User: The target is a regulatory protein from Bacteroidota, possibly just one domain of it, and the binder is an antibody Fv.

Target sequence: MNYRIKEVCRRKGLMMKDLAEKLGMTEVGLSKSLNGNPTVSRLEEIAKVLDVDFMELFEREDGTITCPNCGKKFKMMD

Starting Fv: VH: QVQLVQSGAEVKKPGSSVKVSCKASGGSSSNVFIGWVRQAPGQGLEWMGVILLFAGITDYPQRFQGRVTITADESTATAYMELRSLRSDDTAVYYCARNSGYGSYPTSFPYWGQGTLVTVSS VL: DIQMTQSPSSLSASVGDRVTITCRASDMINNYLNWYQHKPGEAPKLLIYSASTLHTGVPSRFSGSGSGTDFTLTINNLQPEDFATYYCQQNLLALSSFGGGTKVEIK

In silico complex, binder last:
Amino acid sequence: MNYRIKEVCRRKGLMMKDLAEKLGMTEVGLSKSLNGNPTVSRLEEIAKVLDVDFMELFEREDGTITCPNCGKKFKMMD
Amino acid sequence: QVQLVQSGAEVKKPGSSVKVSCKASGGSSSNVFIGWVRQAPGQGLEWMGVILLFAGITDYPQRFQGRVTITADESTATAYMELRSLRSDDTAVYYCARNSGYGSYPTSFPYWGQGTLVTVSS
Amino acid sequence: DIQMTQSPSSLSASVGDRVTITCRASDMINNYLNWYQHKPGEAPKLLIYSASTLHTGVPSRFSGSGSGTDFTLTINNLQPEDFATYYCQQNLLALSSFGGGTKVEIK
């Protein structure tokens, strides 16, 4: 998750430290959370703060979604 | 076309655990949530937890945190719910449910398994 | 957690009646509310999503209204197959929650 969240932050003109501040966390704490097993609720909160749809946290530029743990690609449901 | 088929009824003793399976067939399988819901006799519907299937990311209500584990085997399109340290008040019908899977989030849950009766008795 | 308060807990009605069920959220959920029908021995059935949109195959005698925190399910011209328990569910969060249910019984 950490890599993908960094990409979304970059696209929104934010740094990871800016995101951590908006979540009321340290940057180290945010990084540990995202490298572990973040909950659906944590990721919903991040999407809200970044003002993106939840699935954008997983979406690649080709419209596929990627498992953050195994790298396997999937198609979005139509 | 989407179908959810659950494992069969179980009778368990207090203190043991149960693992209910939910196999999805038909339709596309990306970006979906599988939720687990139960209904005890004379009670309403109660969420037990949720999994984002392709990513294995979960969440649980506080009252189930530590007792429930939801997992998925993507290769077989099967989700599992394990409830540990069973008590008599865990006797219920357990359902799995799947959202529509559209790109928009949050979504509705139109697809439900047939239910699995778990009876906990001495 | 967002708590859903549903009322009444039960009601008695006759075939042909109009019945109204209400649901209130403890926090703003906009239009992220679903209604389900549940009969003994069957899985729950989605009736309405996004507060007011009928799910495919649901009779038009069912309607939903409301936004924000206060929502209503209305059943016009009640039919014998409509005697069931009805649940609202918030879906603003994936970790969802149900109302306590409303049992609609034959008078």

Where do they meet?

Expert: The site is largely hydrophobic, spanning the target's helical Val40, Leu43, Phe54, Met55 and Phe58 and its strand residues Ile65 and Phe74. Target Ser41 and Glu44 offer hydrogen bonds. All structures and changes in binding here are computed, not measured. Numbering runs sequentially along each chain rather than following an antibody scheme.

User: What happens with heavy-chain S30M, V32W and D59H?

Expert: Heavy-chain Ser30 rests against target Phe74, while heavy-chain Val32 has no steady partner. Heavy-chain Asp59 lies along target Thr39, Val40 and Ser41, hydrogen-bonding to the serine's side chain and backbone. The mutant is predicted to be severely damaging and yields no reliable pose. Histidine may disrupt those bonds, but the other edits could also be responsible.

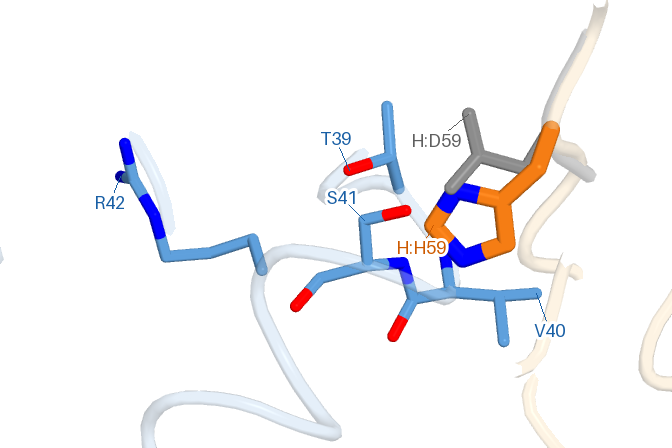
Heavy-chain D59H is overlaid on the earlier pose near target Thr39, Val40 and Ser41, with the old side chain gray, the new one orange and the target blue. In every panel, a dashed line is a polar contact in that particular model; only those that persist from model to model count as bonds in the text.

User: And heavy-chain F54I with I57V?

Expert: Heavy-chain Phe54 nestles among target Met55, Phe58, Ile65, Thr66, Cys67 and Phe74. Heavy-chain Ile57 meets target Thr39, Val40, Leu43 and Phe58. This mutant underperforms the starting design in silico. Its placement is uncertain, but both replacements are smaller and may leave hydrophobic space unfilled.

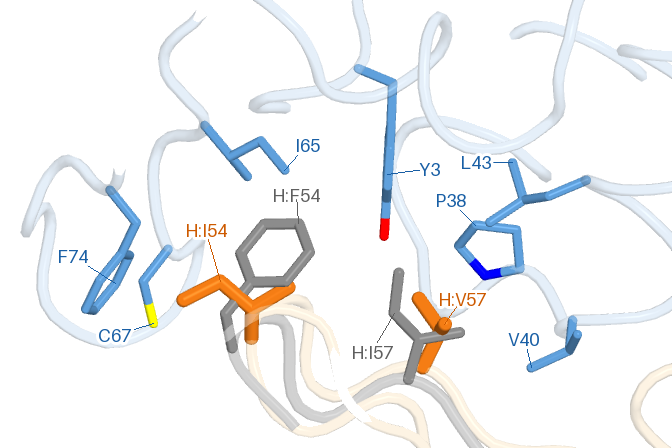
Heavy-chain F54I and I57V are shown with target Val40, Leu43, Ile65 and Phe74.

User: What about heavy-chain S30R, F54Y and A55P?

Expert: Heavy-chain Ser30 touches target Phe74, heavy-chain Phe54 fills its pocket, and heavy-chain Ala55 contacts target Pro68 while its backbone hydrogen-bonds to target Asn69. The combination is predicted to be damaging. No dependable structure emerges, though burying a hydroxyl could be costly, and proline could distort the loop.

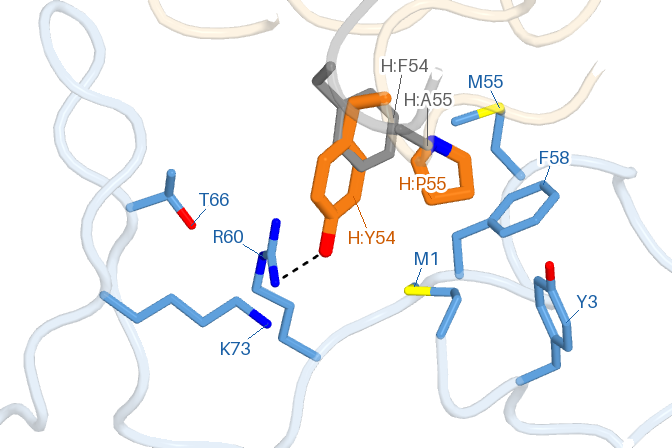
Heavy-chain F54Y and A55P appear with target Met55, Phe58, Arg60 and Thr66.

User: How does heavy-chain Y105R with light-chain A94L fare?

Expert: Heavy-chain Tyr105 leans on target Phe54 and Glu44, hydrogen-bonding to the glutamate, as does the backbone of light-chain Ala94. In silico, the mutant underperforms. Its contacts cannot be assigned with confidence. Arginine might seem suited to a glutamate, but it may be a poor substitute for the ring's packing.

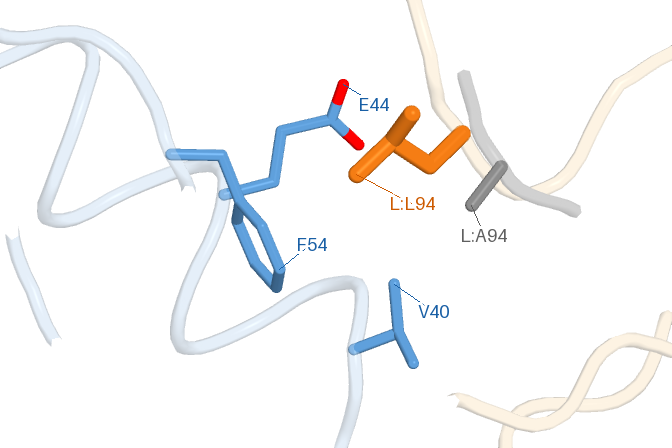
Light-chain A94L is shown with target Val40, Glu44 and Phe54.

User: And heavy-chain G27N with light-chain L93R?

Expert: Heavy-chain Gly27 has no lasting target contact, and light-chain Leu93 sits against target Glu44. The pair is predicted to be advantageous, so this mutant becomes the incumbent, the design that further edits build on. Heavy-chain Asn27 also lacks a partner, while light-chain Arg93 lies against target Glu44. A positive charge plausibly suits that acidic neighbour, although no salt bridge appears and neither edit is tested alone.

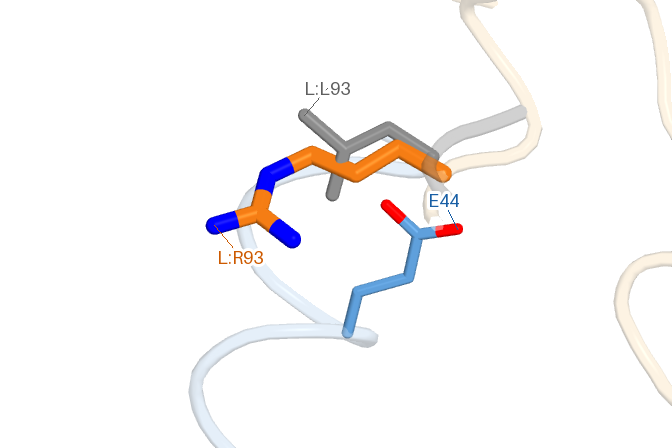
Light-chain L93R is shown beside target Glu44.

User: What do heavy-chain F54M and Y105L do?

Expert: Heavy-chain Phe54 occupies the hydrophobic pocket, and heavy-chain Tyr105 engages target Glu44 and Phe54. The mutant underperforms the incumbent in silico by a wide margin. Heavy-chain Met54 reaches only target Ile65 and Phe74, and heavy-chain Leu105 makes no steady contact. The incumbent's contact between heavy-chain Ser29 and target Met77 also disappears. Hydrophobicity alone seems insufficient to replace these rings.

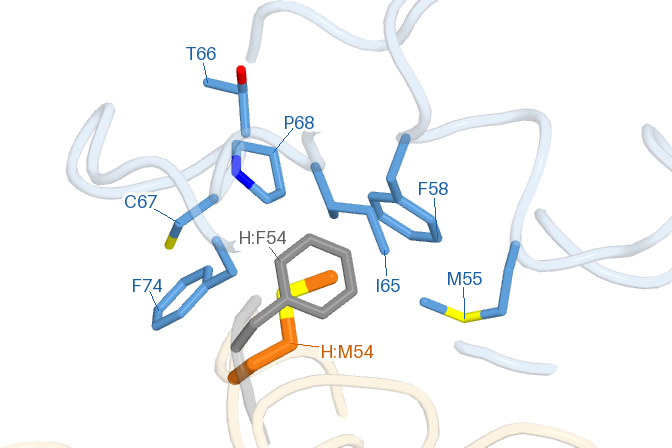
Heavy-chain F54M appears among target Met55, Phe58, Ile65 and Phe74.

User: What about heavy-chain L52M, G103N and Y105A?

Expert: Heavy-chain Leu52 presses on target Phe54 and Phe58, heavy-chain Gly103 has no regular partner, and heavy-chain Tyr105 meets target Glu44 and Phe54. Together the edits are predicted to be highly damaging. The pose is unresolved, but alanine can supply neither tyrosine's ring nor its hydroxyl, which may contribute.

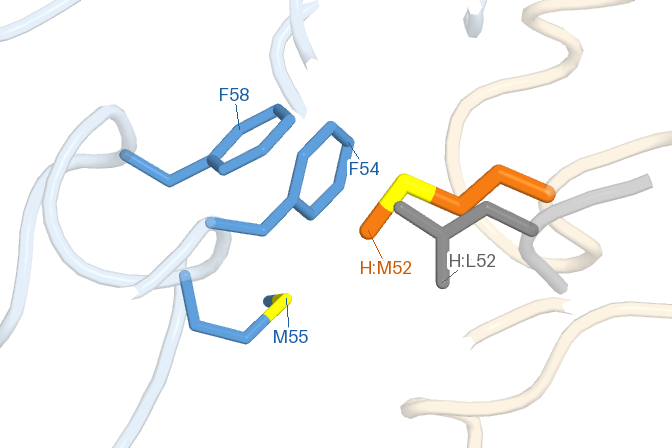
Heavy-chain L52M is shown with target Phe54, Met55 and Phe58.

User: And heavy-chain S30T with Y102V?

Expert: Heavy-chain Ser30 touches target Phe74. In the incumbent, heavy-chain Tyr102 lies against target Met55 and Met76 and hydrogen-bonds to target Arg60. The pair is predicted to be tolerated, leaving the outcome about level and the incumbent in place. Heavy-chain Thr30 only grazes target Phe74, and heavy-chain Val102 brushes target Met55, Met76, Met77 and Asp78. A new hydrogen bond from heavy-chain Asn31 to the backbone of target Lys75 may offset the looser packing.

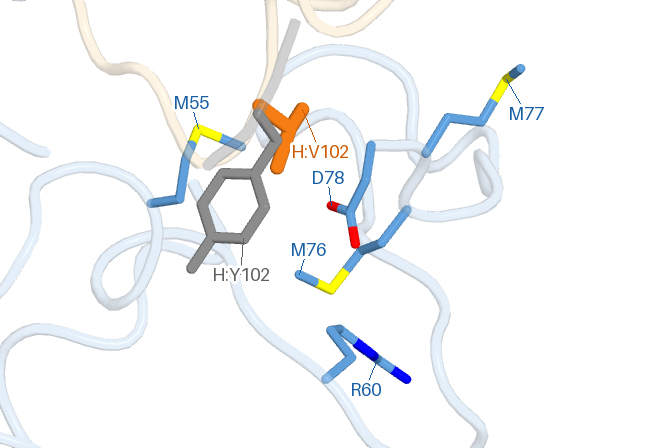
Heavy-chain Y102V appears with target Met55, Arg60, Met76, Met77 and Asp78.

User: How about heavy-chain F54Y with I57F?

Expert: Heavy-chain Phe54 spans the pocket from target Met55 to Phe74, and heavy-chain Ile57 covers the patch around target Val40. This mutant underperforms in silico. Heavy-chain Tyr54 retains only target Phe74. Heavy-chain Phe57 keeps target Leu43 and Phe58 but trades Thr39 and Val40 for Met1, Pro38 and Pro68. The extra bulk may keep the loop from seating fully.

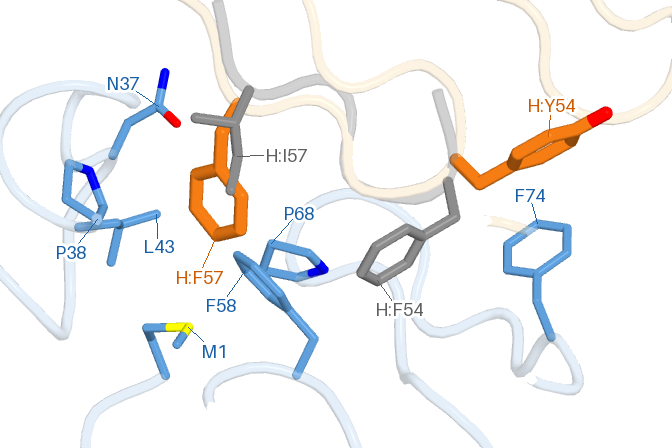
Heavy-chain F54Y and I57F are shown with target Pro38, Leu43, Phe58, Pro68 and Phe74.

User: What comes of heavy-chain T58P and Y105V?

Expert: Heavy-chain Thr58 hydrogen-bonds to target Val40, backbone to backbone, and heavy-chain Tyr105 contacts target Glu44 and Phe54. The edits are predicted to be damaging. Proline preserves the backbone bond, whereas valine keeps target Phe54 but loses Glu44. That loss is the more visible explanation, though proline may carry its own cost.

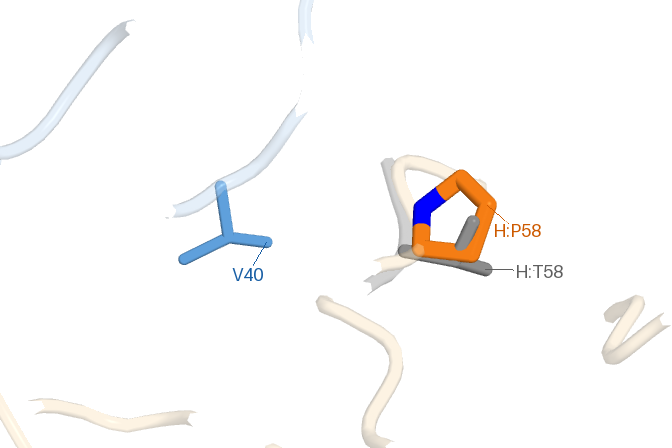
Heavy-chain T58P is shown beside target Val40.

User: And heavy-chain N31R and I57W with light-chain A94M?

Expert: Heavy-chain Asn31 touches target Met76, heavy-chain Ile57 sits by target Val40, and the backbone of light-chain Ala94 bonds to target Glu44. The mutant greatly underperforms in silico and docks differently. Heavy-chain Arg31 forms a salt bridge with target Asp53 and touches Met55, while heavy-chain Trp57 meets target Asn2, Tyr3 and Phe58. Light-chain Met94 contacts target Leu43 and Phe58, its backbone bonding to target Asn37. The larger side chains may not fit the original arrangement.

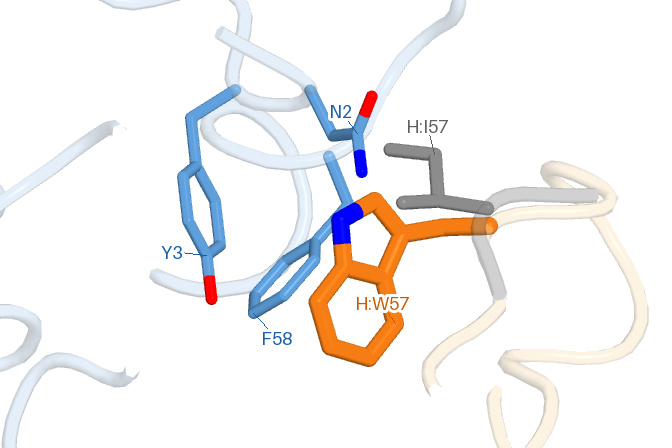
Heavy-chain I57W appears with target Asn2, Tyr3 and Phe58, with the old binder overlaid on the new pose.

User: What about heavy-chain I57L and D59S with light-chain A94L?

Expert: Heavy-chain Ile57 and Asp59 both touch target Thr39 and Val40, the aspartate bonds to target Ser41, and light-chain Ala94 bonds to target Glu44. This set is predicted to be severely damaging, with no trustworthy pose. Serine may be too short to reproduce the aspartate's bonds, and either leucine could fit poorly.

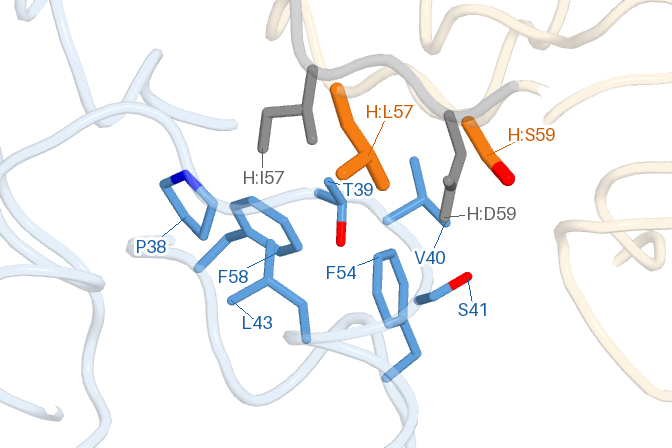
Heavy-chain I57L and D59S are overlaid on the earlier pose near target Thr39, Val40, Ser41 and Leu43.

User: How do heavy-chain S29T, F54G and S100G fare?

Expert: Heavy-chain Ser29 touches target Met77, heavy-chain Phe54 fills the pocket, and heavy-chain Ser100 has no consistent contact. In silico, the mutant underperforms badly. It cannot be placed reliably, but glycine would leave the pocket empty, a likely contributor.

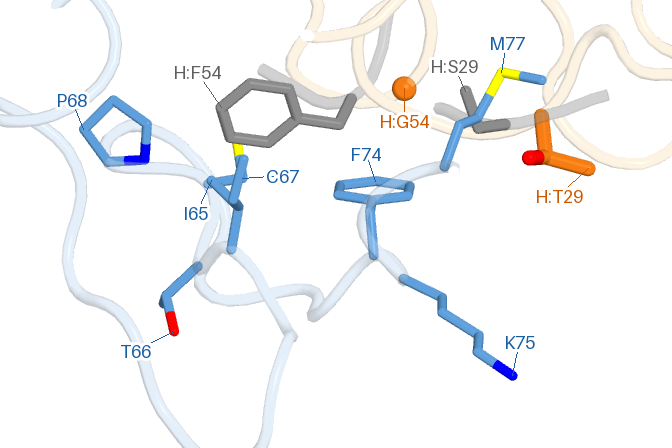
Heavy-chain F54G and S29T are shown with target Ile65, Cys67, Phe74 and Met77.

User: And heavy-chain N27G, N31V and Y102F?

Expert: Heavy-chain Asn27 has no steady partner, and heavy-chain Asn31 touches target Met76. Heavy-chain Tyr102 meets target Met55 and Met76 and bonds to target Arg60. The mutant outperforms the incumbent in silico and replaces it. The restored glycine still lacks a partner, but heavy-chain Val31 contacts both target methionines. Heavy-chain Phe102 keeps them and adds target Phe54, giving up the Arg60 bond. Heavy-chain Ser29 also gains a hydrogen bond to the backbone of target Lys75. Nonpolar side chains plausibly suit this methionine-rich surface, though no edit is isolated.

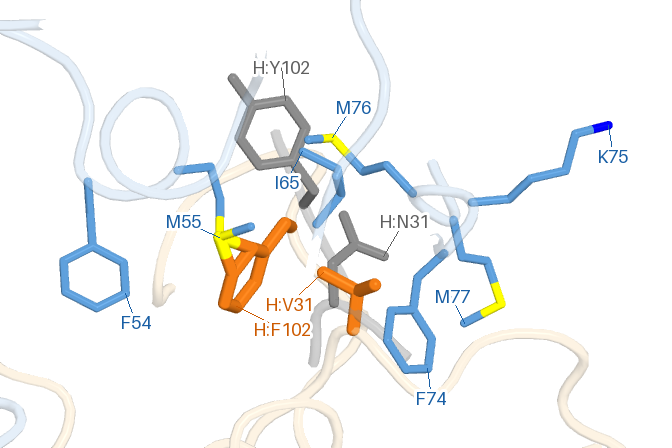
Heavy-chain N31V and Y102F appear with target Phe54, Met55, Lys75 and Met76.

User: What happens with heavy-chain F54N and F102S?

Expert: Heavy-chain Phe54 sits in its pocket, and heavy-chain Phe102 covers target Phe54, Met55 and Met76. The pair is predicted to be highly damaging. No convincing pose results, but small polar side chains would probably match these hydrophobic surfaces poorly.

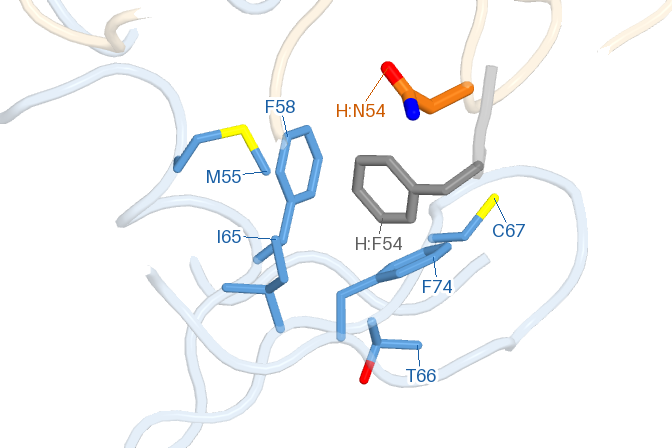
Heavy-chain F54N is shown among target Met55, Phe58, Ile65 and Phe74.

User: Which design is best overall?

Expert: It is the incumbent, carrying heavy-chain N31V and Y102F and light-chain L93R. It far outperforms the starting design in silico, and its interface is predicted with moderate confidence.

Final Fv: VH: QVQLVQSGAEVKKPGSSVKVSCKASGGSSSVVFIGWVRQAPGQGLEWMGVILLFAGITDYPQRFQGRVTITADESTATAYMELRSLRSDDTAVYYCARNSGFGSYPTSFPYWGQGTLVTVSS VL: DIQMTQSPSSLSASVGDRVTITCRASDMINNYLNWYQHKPGEAPKLLIYSASTLHTGVPSRFSGSGSGTDFTLTINNLQPEDFATYYCQQNLRALSSFGGGTKVEIK

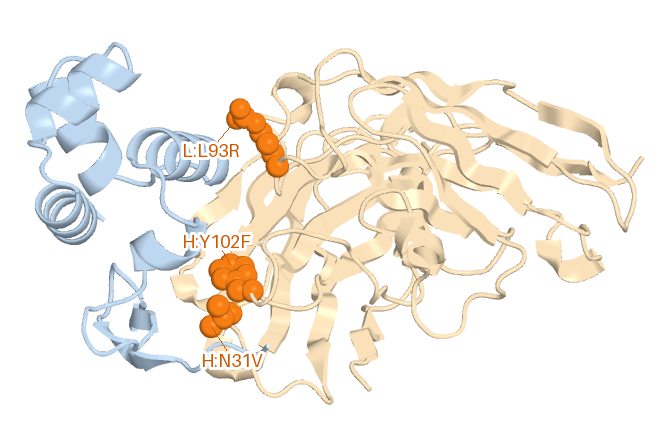
The whole final complex shows the target in pale blue and the binder in pale orange, with side chains that differ from the start as orange spheres.

User: What does this target want from a binder?

Expert: The predictions favor a closely fitted hydrophobic core, with heavy-chain Phe54 in the pocket between target Met55, Phe58, Ile65 and Phe74, and heavy-chain Ile57 against target Val40, Leu43 and Phe58. Heavy-chain Phe33 and Leu52 cover target Phe54. Near target Met55 and Met76, nonpolar heavy-chain Val31 and Phe102 appear favorable in combination.

Around that core, they favor keeping hydrogen bonds from heavy-chain Asp59 to target Ser41, from the backbone of heavy-chain Thr58 to target Val40, and from heavy-chain Tyr105 and the backbone of light-chain Ala94 to target Glu44. Heavy-chain Glu74 adds a salt bridge to target Lys72. Light-chain Arg93 may help through its charge, though it is not among the final modelled contacts.

The predictions argue against shrinking heavy-chain Phe54 or making it polar, reshaping heavy-chain Ile57, replacing heavy-chain Asp59 or Tyr105, and enlarging light-chain Ala94. Every mutant with such an edit underperforms in silico, but each carries other edits too, so the cost at any single position remains an inference.